# Side-chain replacements in a minibinder against a bacterial SRPBCC protein

The target was a bacterial ligand-binding protein containing an SRPBCC domain. Its site was a largely hydrophobic helical surface, bordered by a loop, a strand and several lysines. The binder was a 77-residue miniprotein with four helices. All structures and binding effects described here were predicted, and none were measured.

Target sequence: MQLKLTTKVTQDYISVKEGFNEKLFLSLNPPFPPVKLKEFGGCNKGDIVHLELNFIFFKQDWISEITYDNTSDSVFEFVDEGTKLPFFLKYWKHHHVVKKDNKDQSLIIDDITFKSPFILMDFFLFPVLWLQFAYRKPIYKRIFKS

Starting binder sequence: GPTPAERIANAMKYAADKIANGEKITRADAIKVYKIAFGIPPDDDDEDDLEDDDFDSLVDVFNHPLYRALFLALLAQ

At the outset, binder helix 1 lay against target P31, F32, P127 and L131, while helix 2 covered the helical face from target W130 to K137. Helices 3 and 4 continued across target L120, F123, F124, F126, P127 and W130, and an acidic binder loop reached target K137 and K141. Each mutant was made from, and compared with, the best design so far, called the baseline. All replacements were in the binder.

## 1. F38→L

The replacement F38→L in helix 2 gave a better predicted binder. Phenylalanine had rested against target L131, A134 and Y135, whereas leucine kept Y135 and reached P138. A smaller aliphatic side chain may have fitted this stretch of helix more easily than a rigid ring. This mutant became the baseline.

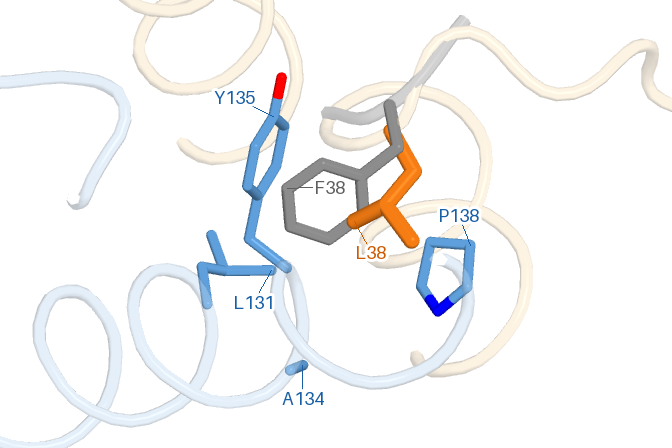
F38→L, with the old side chain in gray, the new one in orange, and target L131, A134, Y135 and P138 in blue. These views use one predicted model apiece and draw its polar contacts as dashes; the discussion ignores those that don't recur across predictions.

## 2. S57→I

With S57→I in helix 3, predicted affinity fell. Serine had only grazed target F126 and W130, while isoleucine settled against F126. The added hydrophobic contact did not explain the loss, and serine was retained.

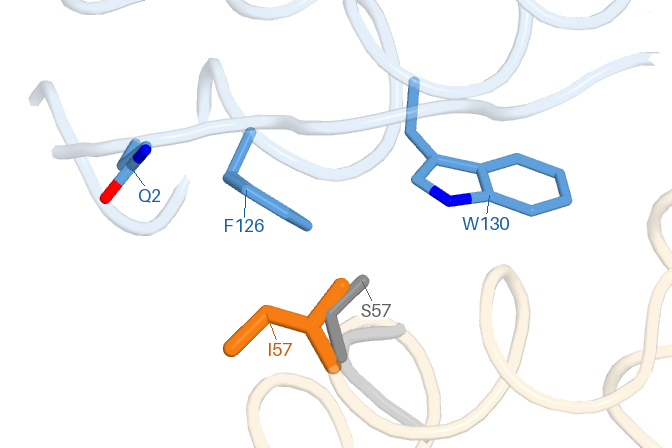
S57→I beside target Q2, F126 and W130.

## 3. L66→W

L66→W in helix 4 left the modelled interaction about as strong as before. Both side chains lay against target L120 and F123, so the much larger indole found no new partner. The baseline kept leucine.

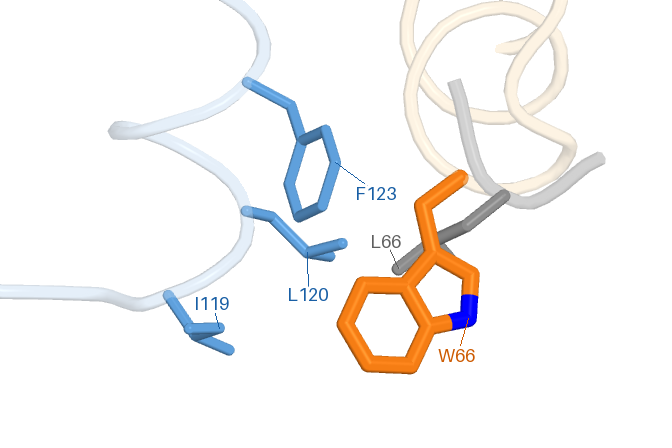
L66→W with target I119, L120 and F123.

## 4. M12→W, Y34→L and L66→V

The combination of M12→W, Y34→L and L66→V was disfavored by the calculation. In helix 1, tryptophan added target V128 to methionine's contacts with P127 and L131. However, the leucine in helix 2 lost target K137, and the valine in helix 4 lost target L120. Binder V33 also left target L131, while binder S57 gained target F126.

The shorter side chains may have given up more than tryptophan supplied, but their effects could not be separated. None was carried forward.

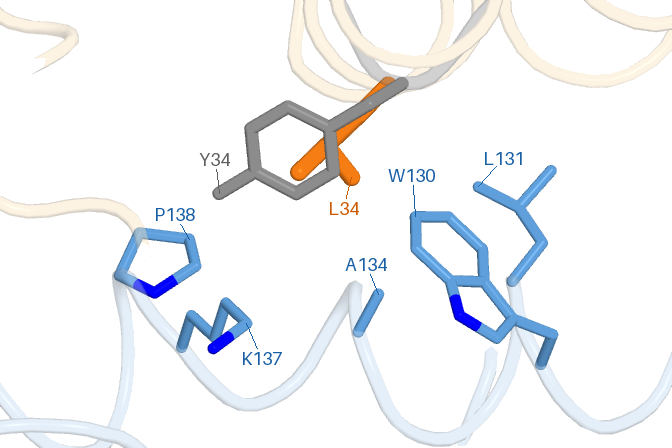
Y34→L among target W130, L131, A134, K137 and P138.

## 5. I8→S

Predicted affinity was essentially unchanged by I8→S in helix 1. Isoleucine had leaned on target P31, whereas serine only brushed P31 and L131, and binder V33 lost its contact with target L131. These contacts apparently contributed little in this setting. Isoleucine stayed.

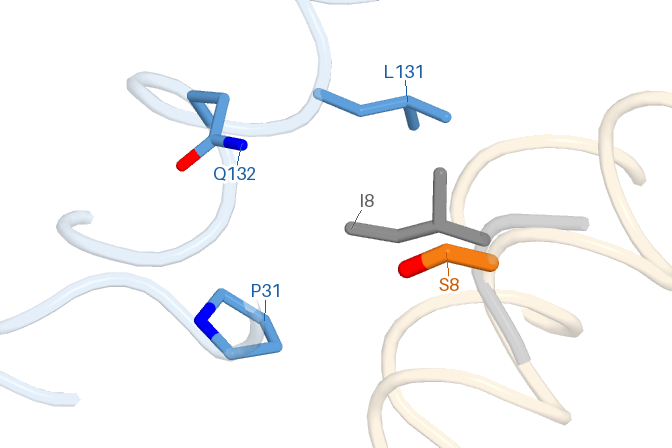
I8→S near target P31, L131 and Q132.

## 6. L38→H, E51→K and L58→V

The mutant carrying L38→H, E51→K and L58→V was a far poorer predicted binder. In the baseline, L38 had touched target Y135 and P138, loop residue E51 had met target T6, and L58 in helix 3 had covered target P127 and W130. The mutant could not be placed reliably on the target, so its contacts were unknown.

A polar ring at a hydrophobic contact, a positive charge on a loop facing lysines and a shortened central side chain could each have done harm. The baseline stood.

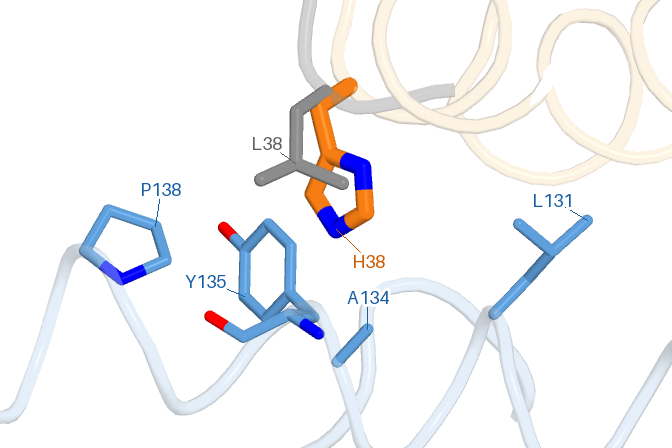
L38→H with target L131, A134, Y135 and P138.

## 7. F71→T

The modelled interaction got stronger with F71→T in helix 4. Phenylalanine had scarcely reached target F124, and threonine made no lasting target contact. The gains appeared in helix 1, where binder P4 met target Y135 and binder I8 met target F32. Removing the bulky ring may have let the binder settle differently, although the local contacts did not establish this. The replacement joined F38→L in the baseline.

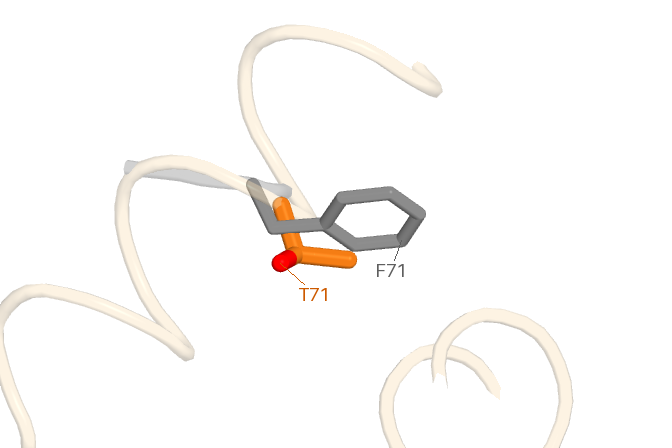
F71→T, with no target residue near enough to be drawn.

## 8. D52→G

D52→G in the acidic loop made no appreciable difference to predicted affinity. Neither residue engaged the target steadily, which suggested that this particular carboxylate was dispensable. The baseline was left as it was.

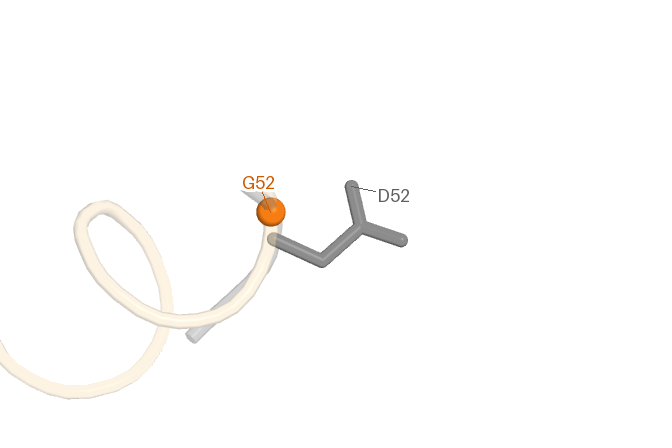
D52→G, with no target residue within drawing range.

## 9. L70→F

The calculation was indifferent to L70→F in helix 4. Phenylalanine covered target L120 and F124 just as leucine had, so an aromatic ring seemed to offer no advantage on this hydrophobic patch. It was not adopted.

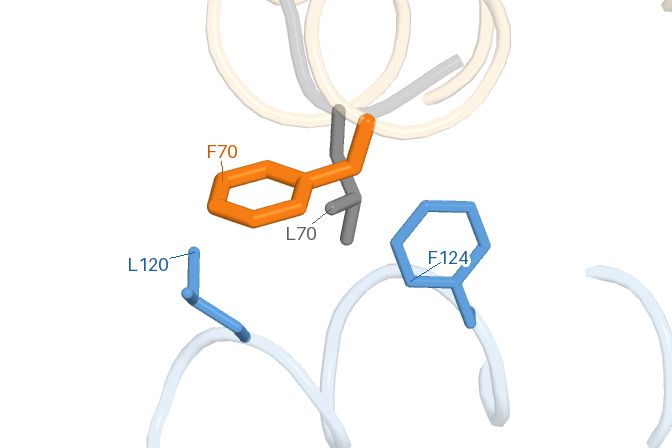
L70→F beside target L120 and F124.

## 10. D54→H, F55→R and L70→I

Predicted affinity fell sharply when D54→H, F55→R and L70→I were combined. Loop residue D54 had touched target L5, formed a salt bridge with K137 and hydrogen-bonded to the backbone of T6, while its own backbone bonded to target W130. Histidine merely rested against target K4 and W130. In helix 3, arginine lost the contact that F55 had made with target W130. Isoleucine preserved the contacts of L70, and binder D46 gained a salt bridge to target K141.

Losing the polar network and its neighboring aromatic contact was the likeliest cause, though neither replacement was tested alone. The mutant was set aside.

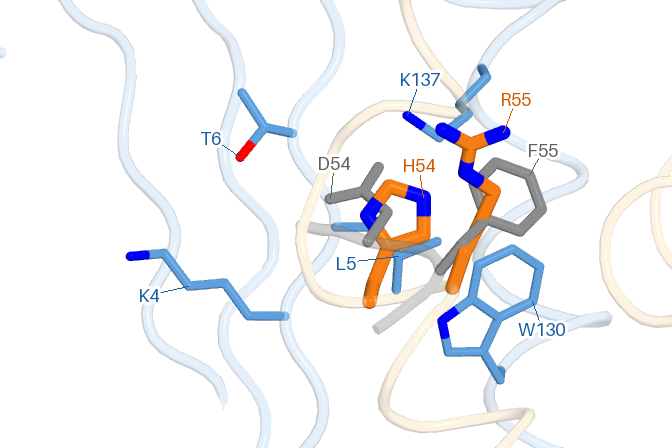
D54→H and F55→R with target K4, L5, T6, W130 and K137.

## 11. L70→Y

L70→Y gave a predicted binder on a par with the baseline. Tyrosine lay on target L120 and F124, as leucine and phenylalanine had, and its hydroxyl added no hydrogen bond to the target. The baseline did not change.

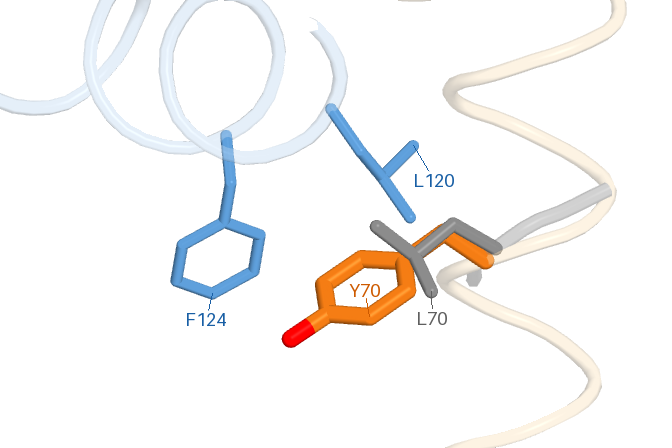
L70→Y next to target L120 and F124.

## 12. P4→H, Y67→I and L70→I

With P4→H, Y67→I and L70→I together, the modelled interaction got much weaker. In helix 1, histidine kept proline's contacts with target P31 and Y135 and added a hydrogen bond to Q132. In helix 4, position 67 lost target P127 and position 70 lost target L120. Binder A5 and I8 also parted from target F32, as did binder L66 from target F123.

Packing thus thinned at both ends of the interface, probably outweighing the new hydrogen bond. No single replacement could be blamed, and none was kept.

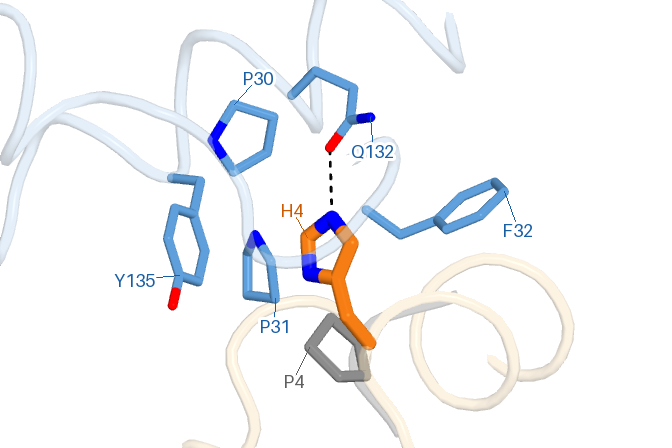
P4→H among target P30, P31, F32, Q132 and Y135.

## 13. D49→A

The loop replacement D49→A was neither favored nor disfavored by the calculation. Alanine gave up the salt bridge to target K141, and binder P4, I8 and E51 lost contact with target Y135, L131 and T6, respectively. Binder D52, however, paired with target K137, so the loop's other carboxylates may have been able to compensate. Aspartate was retained.

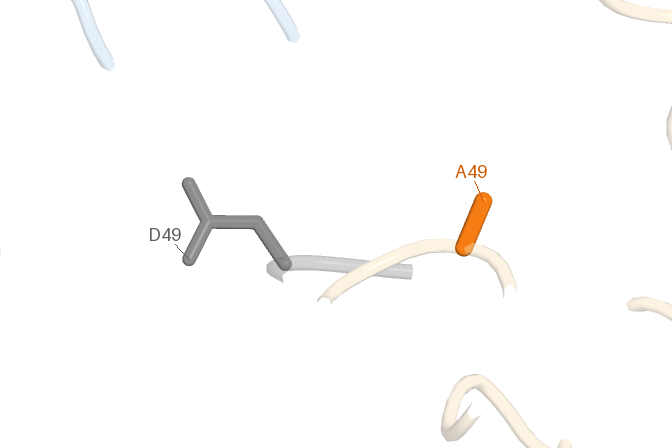
D49→A, with the old binder superimposed on the new pose and no target residue close enough to show.

## 14. M12→L, D52→G and L70→G

Predicted affinity rose with M12→L, D52→G and L70→G. In this baseline methionine had touched only target P127, whereas leucine reached both P127 and L131. Position 52 remained without a steady partner. Glycine at 70 gave up target L120 and only skimmed F124, and binder E51 lost target T6.

Since D52→G alone had been neutral, better packing at position 12 was a plausible explanation, but a benefit from removing bulk at 70 could not be excluded. All three entered the baseline.

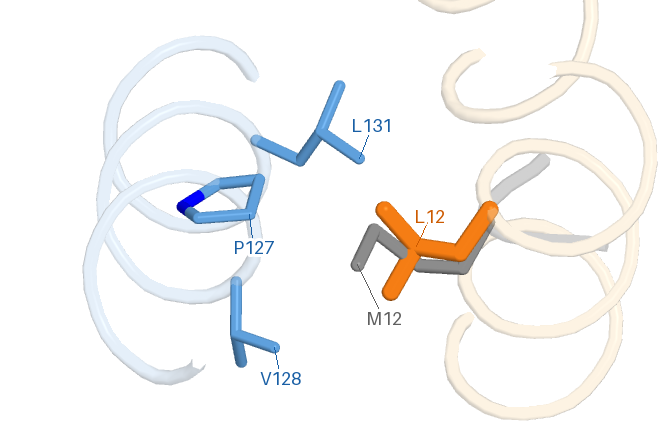
M12→L with target P127, V128 and L131.

## 15. L58→Y

L58→Y in helix 3 produced a poorer predicted binder. Tyrosine kept target P127 and W130 and added L131, but binder V33 lost target L131 and binder Y34 lost target K137. Binder D54 gained a contact with target K4 and a hydrogen bond to T6 while losing its backbone bond to W130. The larger ring may have crowded its neighbors, and leucine remained.

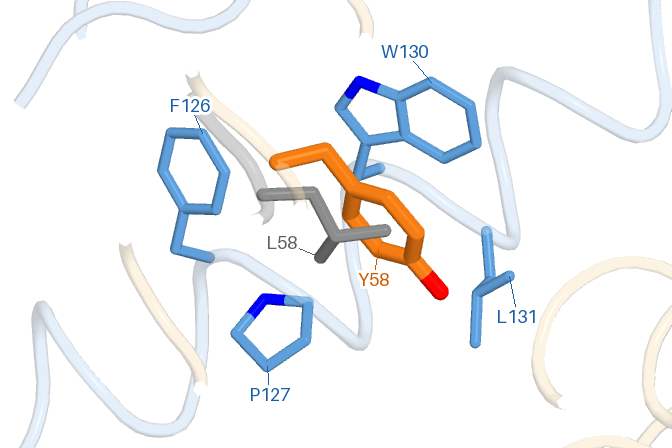
L58→Y beside target F126, P127, W130 and L131.

## 16. L38→Y

The modelled interaction weakened with L38→Y. Leucine had nestled against target A134, Y135 and P138. Tyrosine kept only Y135 of these and hydrogen-bonded to the backbone of target L131. Binder E51 regained target T6, but binder P4 lost target Y135, and binder I8 lost target F32 and L131. As with the original phenylalanine, a ring seemed to suit this position less well than leucine, which was kept.

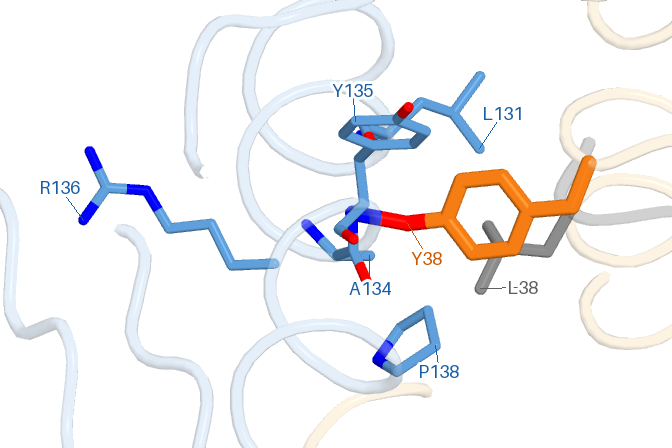
L38→Y among target L131, A134, Y135, R136 and P138.

## 17. D53→L

Predicted affinity stayed about level after D53→L in the acidic loop. Aspartate had lacked a steady partner, whereas leucine touched target L5, W130, A134 and K137. The backbones of binder D48 and E51 also bonded to target K137, and binder I8 gained target P31. In exchange, binder L12 lost target P127, binder Y34 lost target K137, and binder D49 lost its salt bridge to target K141. Gains and losses appeared to cancel, and the replacement was not adopted.

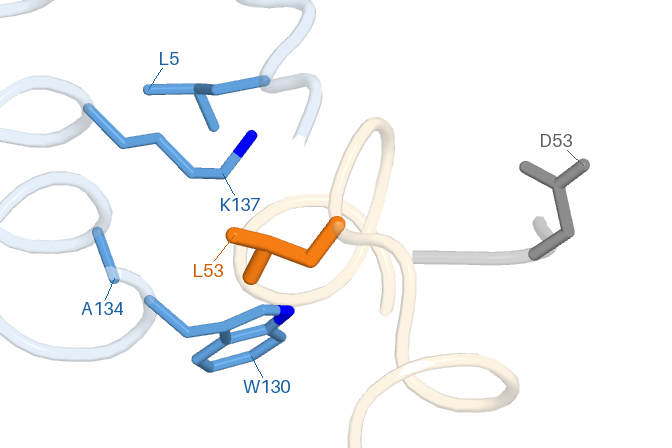
D53→L with target L5, W130, A134 and K137, the old binder superimposed on the new pose.

## The best design and what the predictions favored

The best design was mutant 14, which carried M12→L, F38→L, D52→G, L70→G and F71→T. It was a far better predicted binder than the starting design, and its interface was modelled with confidence.

Final binder sequence: GPTPAERIANALKYAADKIANGEKITRADAIKVYKIALGIPPDDDDEDDLEGDDFDSLVDVFNHPLYRAGTLALLAQ

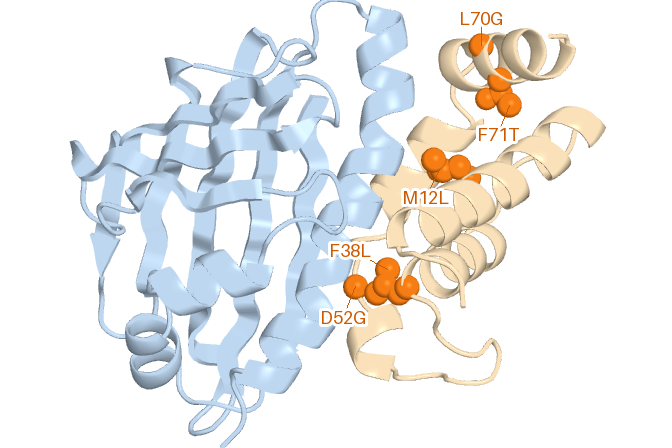
The final complex, with the target in pale blue, the binder in pale orange and the side chains that differ from the start as orange spheres.

The predictions favored medium-sized aliphatic side chains along the target's hydrophobic helical face. Binder L38, against target A134, Y135 and P138, outperformed phenylalanine and tyrosine, and binder L58, against target P127 and W130, outperformed tyrosine. Binder L12, on target P127 and L131, fitted the pattern but was never tested alone.

Around this center, the favored design kept binder Y34 and F55 on target W130, binder Y67 across target F123, F124 and P127, and compact P4 and A5 against the target's loop. Binder D54 tied the target's strand to K137, while binder D46 and D49 paired with target K141. Support for keeping P4, Y34, D54, F55 and Y67 came only from combined replacements. Binder positions 8, 49, 52, 53, 66 and 70 tolerated the single replacements tried.

The calculation favored threonine over phenylalanine at binder position 71 and serine over isoleucine at 57. It argued against large rings at 38 and 58, against dismantling the D54 and F55 pair, and against assuming that an added contact would raise predicted affinity when neighboring contacts were lost in return.